The target is an RRM domain-containing protein from Laurasiatheria.

Target sequence: RPPDLPLEKPVPDYLPNYILFLNNLPEETNKMMLSMLFNQFPGFKEVHLVPGRHDIAFVEFENDGQARAARDALQGFKITPSHAMKITYAKK

Starting minibinder: GPEEVVREAAKLGKSPRERILYVAIGLRLYLLRIMAMPSRRRRLRELRRVIRYLSGRLKKLDPSSPEGESIADIIEDAEELLAEVAAQ

Folding the sequences together gives this model.
Amino acid sequence: RPPDLPLEKPVPDYLPNYILFLNNLPEETNKMMLSMLFNQFPGFKEVHLVPGRHDIAFVEFENDGQARAARDALQGFKITPSHAMKITYAKK
Amino acid sequence: GPEEVVREAAKLGKSPRERILYVAIGLRLYLLRIMAMPSRRRRLRELRRVIRYLSGRLKKLDPSSPEGESIADIIEDAEELLAEVAAQ
């Protein structure tokens, strides 16, 4: 089942999942930038951008343990000074 | 080192704006790696090296330009990290 898009703030942080939900992304964000961040983590599979929503994305890992490690390492990472990336688990 | 980070990150951008962003991302990732080092002494040394390199680069830039502002923001973040490590 594809992850649900959040419609409201705050962003829910569901049970551990192999898909991460990224929020608070700057307008310039693209797949290459997100891959640069996540490719360093074991199990990274793919970035999914959402047409029409520059501020969010999904990142898929092989398993939830690998996703958790990446979430913990990159939580609050500043892509720009005004955008600290918020990372939660996607809804199953 | 920070010189290689800037060089490699700049290759990813297709426009001047993209290159500034990739360089900023690369440098902030490098700071993250420094903070993960187990040795406090090494963290201090590496943070000082980054700050020296970026300060030198900033002297050659218009501080009000997008690149100048990006570099200055990263220096500020690195100095905050340095003060944090020094207080440990």
């Amino acid at each position: 089942r594809p992850p649900d898009l959040p419609l409201e703030k705050p962003v829910p942080d569901y049970l551990p999942n192999y898909i991460l939900f990224l929020n608070n992304l700057p307008e310039e964000t693209n797949k290459m930038m997100l891959s640069m961040l996540f490719n360093q983590f074991p199990g990274f599979k793919e970035v999914h951008l959402v047409p029409g929503r520059h501020d969010i994305a999904f990142v898929e890992f092989e398993n939830d343990g690998q996703a958790r490690a990446a979430r913990d390492a990159l939580q609050g990472f500043k892509i720009t000074p005004s955008h600290a990336m918020k990372i939660t688990y996607a809804k199953k | 080192g920070p010189e290689e980070v800037v060089r490699e990150a700049a290759k990813l951008g297709k426009s001047p704006r993209e290159r500034i962003l990739y360089v900023a991302i690369g440098l902030r990732l490098y700071l993250l790696r420094i903070m993960a080092m187990p040795s406090r002494r090494r963290r201090l040394r590496e943070l000082r090296r980054v700050i020296r390199y970026l300060s030198g680069r900033l002297k050659k830039l218009d501080p009000s330009s997008p690149e100048g502002e990006s570099i200055a923001d990263i220096i500020e973040d690195a100095e905050e990290l340095l003060a944090e490590v020094a207080a440990q």

All structures and binding outcomes described here are computed predictions, and none has been measured.

What happens with L12V, which shortens a leucine in the binder's first helix that rests against target M36? The mutant is less likely to bind, by the model, so the starting design remains the running best. No reliable bound structure emerges, leaving the valine's contacts unknown. Valine has less reach than leucine and is less at home in a helix, and either property could explain the loss.

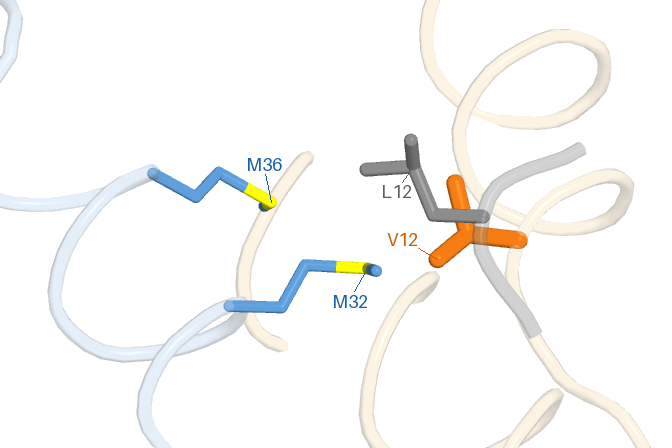
L12V beside target M32 and M36, with the old side chain in gray, the new one in orange and target residues in blue. Here and below, any dashes link polar atoms that lie close in one sampled model; the text follows the consensus of the predictions, so the two can differ.

What does Y22F do in the binder's second helix, where the tyrosine lies against target M32 and M33? The substitution is computed to be strongly favorable, and this mutant becomes the running best. Phenylalanine keeps both methionines and also reaches target M36. Elsewhere, binder L12 picks up target M32, and binder E18 meets target M33. A ring without a polar hydroxyl probably settles more easily among these greasy, flexible side chains.

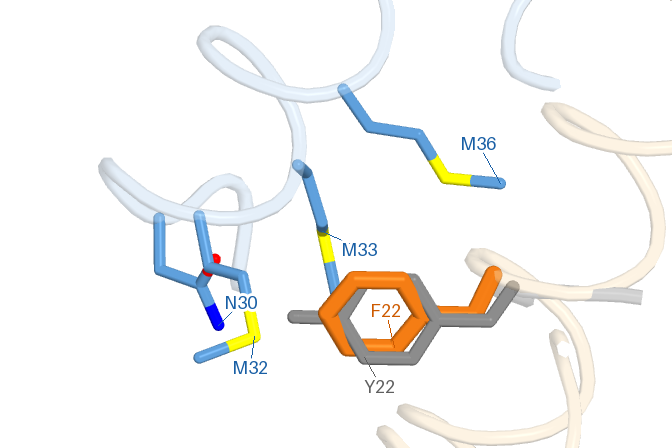
Y22F with target N30, M32, M33 and M36.

How does R28L fare, given that this second-helix arginine leans on target F77 and K78 while bringing its positive charge near that of the lysine? By the model, the mutant is far less likely to bind, and the arginine stays. The leucine version cannot be placed on the target with confidence. In this design, whatever the long arginine contributes seems to outweigh any repulsion between the like charges.

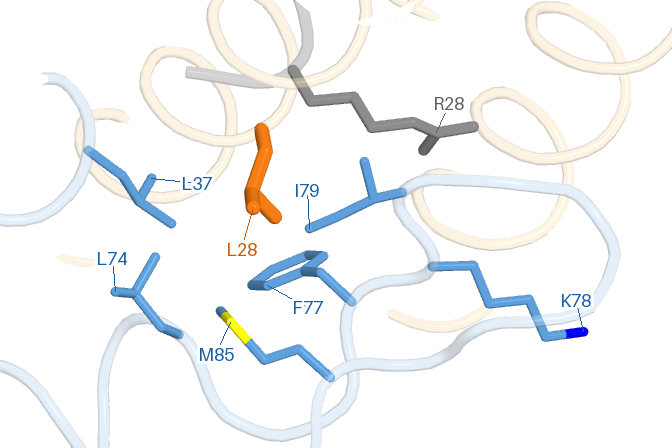
R28L with target L37, L74, F77, K78, I79 and M85.

Does shape matter at the next binder position, where L29I rearranges a leucine touching target M36, L37 and F77? The computed effect is about neutral, and the running best keeps its leucine. Isoleucine holds on to target M36 and L37 but lets go of F77, while binder I25 loses target L37. The patch appears to tolerate some reshuffling of its hydrophobic contacts.

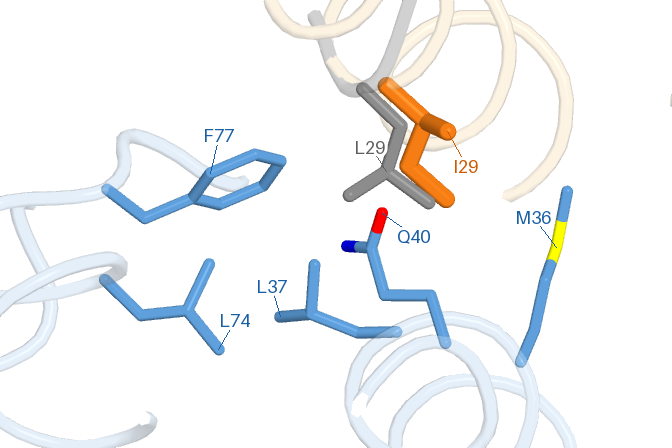
L29I with target M36, L37, Q40, L74 and F77.

What comes of A9R, which puts a long, charged side chain in place of a first-helix alanine that only grazes target M36? It is computed to be strongly unfavorable and is dropped. The arginine does make fuller contact with target M36, so added contact alone is a poor guide. One possible cost is holding a charged group beside a hydrophobic surface.

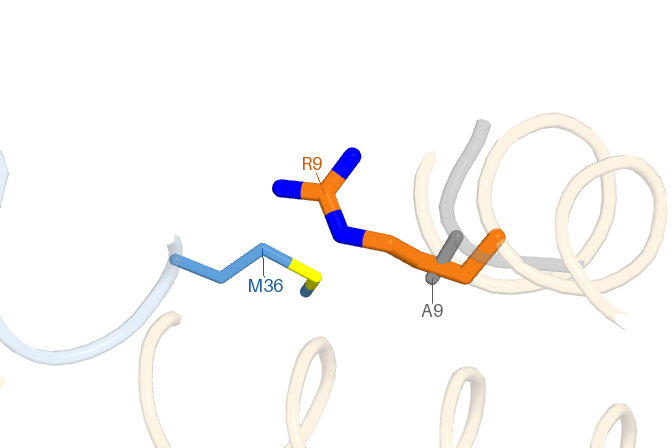
A9R next to target M36.

What about E69G, in the binder's fourth helix, where the glutamate has no lasting contact with the target? The model finds this mutant less likely to bind, and the glutamate is retained. Glycine makes no lasting contact either, but binder E18 loses target M33, and the salt bridge from binder D77 to target K78 disappears. Glycine tends to loosen helices, which may be how its effect spreads to the interface.

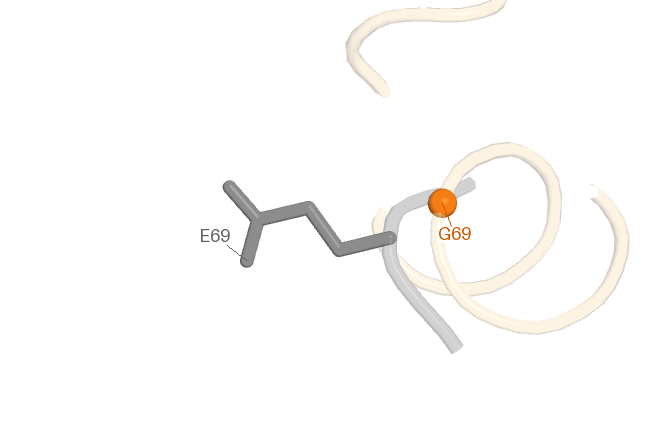
E69G, with no target residue near enough to be drawn.

How does the design respond to D73S, which replaces a fourth-helix aspartate that forms a salt bridge with target K78 and touches target P81? By the model, it is about as likely to bind as before, so the running best is unchanged. Serine still touches the proline but gives up the salt bridge, and binder E18 loses target M33. The charge may be dispensable because binder D77 still pairs with the same lysine.

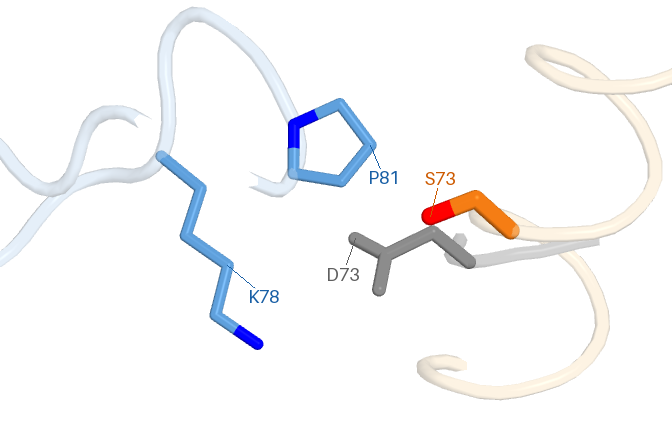
D73S with target K78 and P81.

And what if the same exchange is made one turn along, with D77S replacing the binder's other aspartate paired to target K78? This substitution is computed to be unfavorable and is left behind. The serine finds no stable partner on the target. Taken together, the two serine mutants suggest that D77 is the more important of the binder's partners for the lysine.

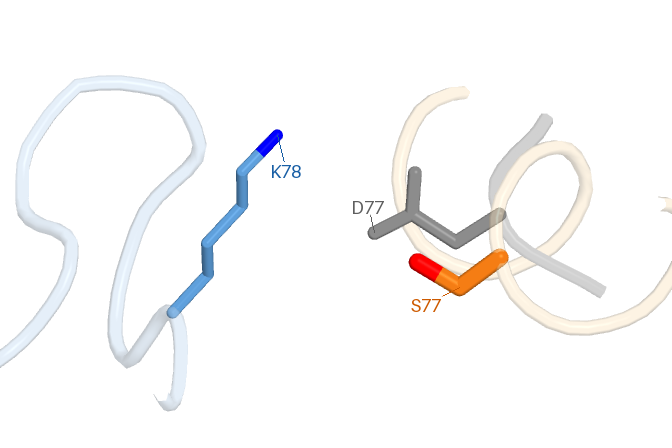
D77S near target K78.

What does D73Q do, placing a longer, neutral amide where the binder's aspartate meets target K78 and P81? The mutant is less likely to bind in the model, and the aspartate stays. Glutamine keeps the proline contact, but the salt bridges to target K78 from both binder positions 73 and 77 are gone, and binder R28 no longer holds its charge close to that lysine. Since serine was tolerated, the missing charge at position 73 is unlikely to be the whole reason. The larger side chain may disturb the lysine's pairing with binder D77.

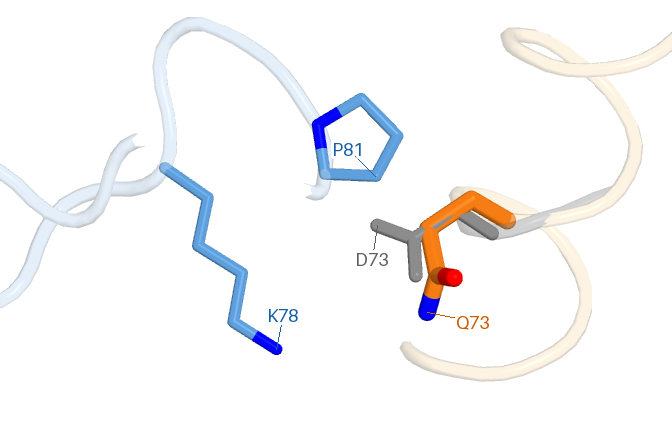
D73Q with target K78 and P81.

What follows from L32W, which sets a large aromatic ring in place of a second-helix leucine resting on target F77? The computed effect is unfavorable, so it is not carried forward. Tryptophan keeps target F77 and extends to target A73 and L74. These broader contacts do not explain the result, though the bulky ring may be awkward to accommodate.

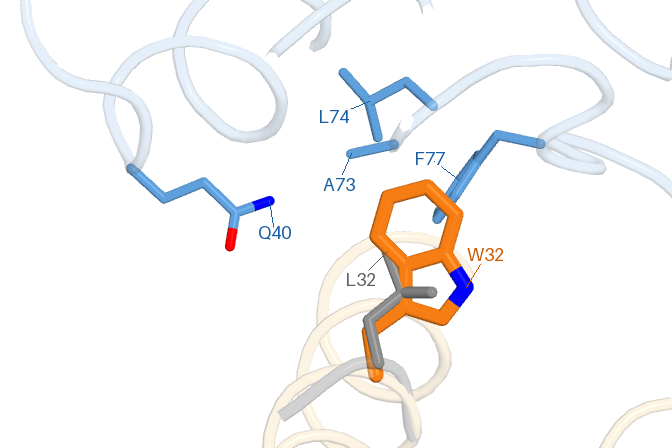
L32W with target Q40, A73, L74 and F77.

What follows from L32I, which keeps the size of that same leucine on target F77 but moves its branch point? This mutant is more likely to bind, by the model, and becomes the running best, now carrying Y22F/L32I. Isoleucine touches target F77 just as leucine did, so no new partner accounts for the gain. Set beside the tryptophan result, it suggests that a compact, well-fitting shape matters more here than reach.

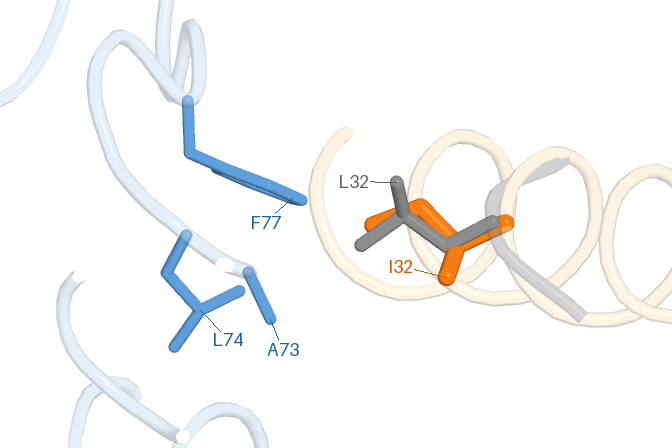
L32I with target A73, L74 and F77.

How does this running best take R28G, which removes an arginine side chain that lies against target F77 and K78 and, despite the like charges, hydrogen bonds to the lysine's backbone? The substitution is computed to be strongly unfavorable and is not kept. Glycine only brushes target F77, while binder L21 gains a contact with target I79. As the design stands, it seems to depend on the arginine's hold on this target loop, and glycine may also weaken the helix.

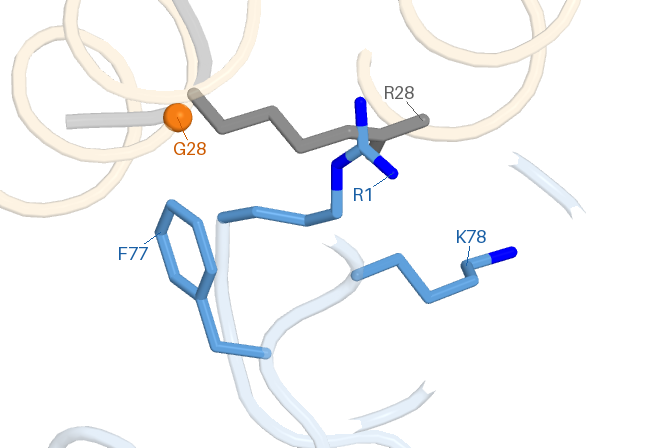
R28G with target R1, F77 and K78.

Does R28L behave any differently now that binder I32 is in place and the arginine has that backbone hydrogen bond alongside its contacts with target F77 and K78? Again the model makes the mutant far less likely to bind, and the arginine remains. There is no trustworthy bound arrangement to inspect. Leucine suits helices, so the likelier problem is that it offers neither the arginine's length nor its side-chain hydrogen bond.

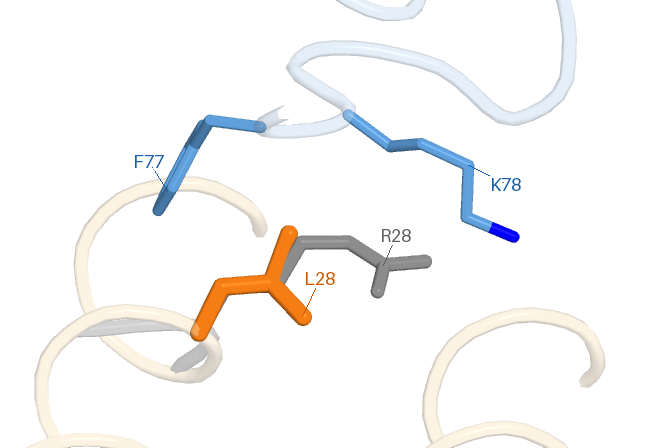
R28L laid onto the earlier design's pose, with target F77 and K78.

What is the effect of E18D, which keeps the charge but shortens a second-helix glutamate lying against target M33? It is computed to be highly unfavorable, and the running best keeps the glutamate. The model cannot settle on where this mutant sits, so any explanation is tentative. Glutamate's extra methylene may be needed to reach the methionine, and aspartate is also a poorer helix former.

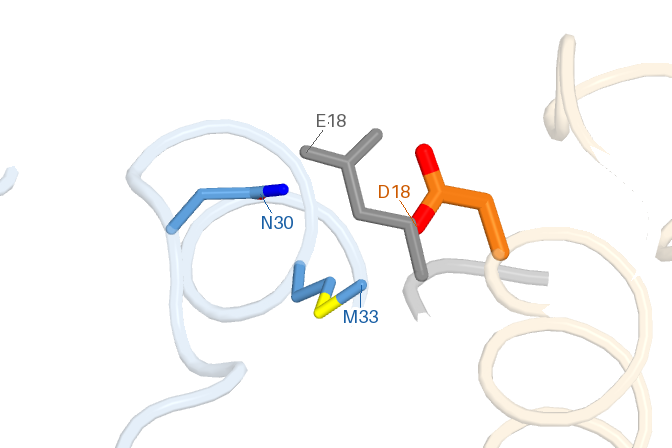
E18D with target N30 and M33.

What happens with L21M, which trades a second-helix leucine touching target E28 and M33 for a longer, unbranched side chain? The mutant is far more likely to bind, by the model, and takes over as the running best with L21M/Y22F/L32I. Methionine keeps both earlier partners and adds target P26 and I79. Its flexible chain probably fits between the two target loops that carry these residues, filling hydrophobic space that leucine covered less well.

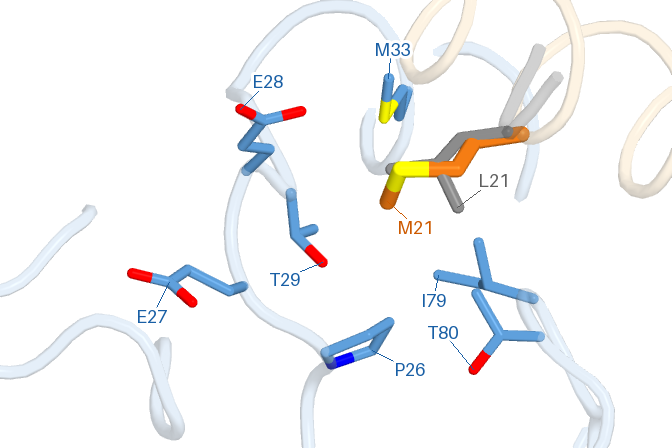
L21M with target P26, E27, E28, T29, M33, I79 and T80.

With binder M21 present, what does R28G do, given that the arginine still contacts target F77 and K78 and hydrogen bonds to the lysine's backbone? This time the computed effect is roughly neutral, and the running best keeps its arginine. Glycine again makes only glancing contact with target F77, while binder L29 trades target F77 for Q40. Those contacts do not explain why the earlier large penalty has gone. Perhaps the methionine anchors the binder well enough to make the arginine less necessary, a reminder that a substitution's effect can depend on the rest of the sequence.

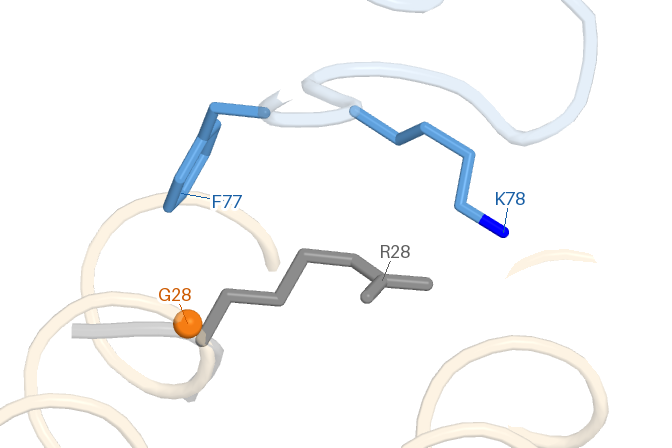
R28G with target F77 and K78.

The best design overall carries L21M/Y22F/L32I. By the model, it is far more likely to bind than the starting design, and its interface is predicted with confidence.

Final sequence: GPEEVVREAAKLGKSPRERIMFVAIGLRLYLIRIMAMPSRRRRLRELRRVIRYLSGRLKKLDPSSPEGESIADIIEDAEELLAEVAAQ

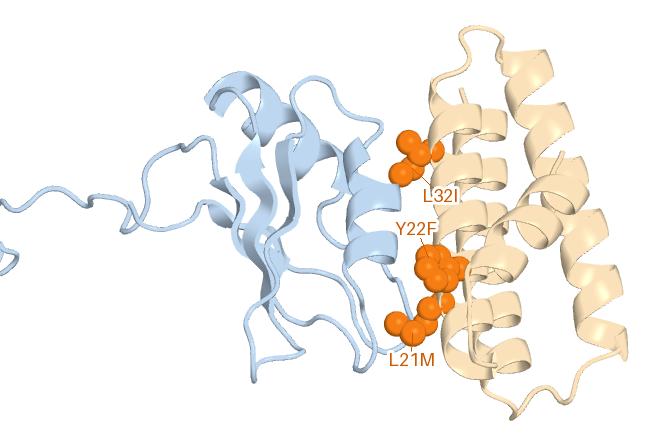
The whole final complex, with the target in pale blue, the binder in pale orange and the side chains that differ from the start as orange spheres.

The predictions favor a binder whose second helix lays a hydrophobic face across target M32, M33, M36 and L37 and onto the loop residues F77 and I79. On the binder, that means a flexible methionine at 21 reaching target P26 and I79, phenylalanine at 22 among the target's methionines, and a compact isoleucine at 32 against target F77. Binder I25 and L29 fill out this face, with isoleucine also tolerated at 29. At its edge, binder L12 on target M32 and binder E18 on target M33 are both preferred to the shorter relatives tried.

Around that core, the predictions favor polar partners for the target's loops. Target K78 pairs with binder D77 and D73, of which D77 appears to matter more, while position 73 also accepts a small serine. Binder R17 forms a salt bridge with target E28 and a hydrogen bond to the backbone of target E27, though no mutant tests its importance. Arginine is the safer choice at binder position 28, even though glycine is tolerated once M21 is present. The choices to avoid in the binder, by the model, are arginine at 9, valine at 12, aspartate at 18, leucine at 28, tryptophan at 32, glutamine at 73, serine at 77 and glycine at 69, even though that last position makes no lasting contact with the target.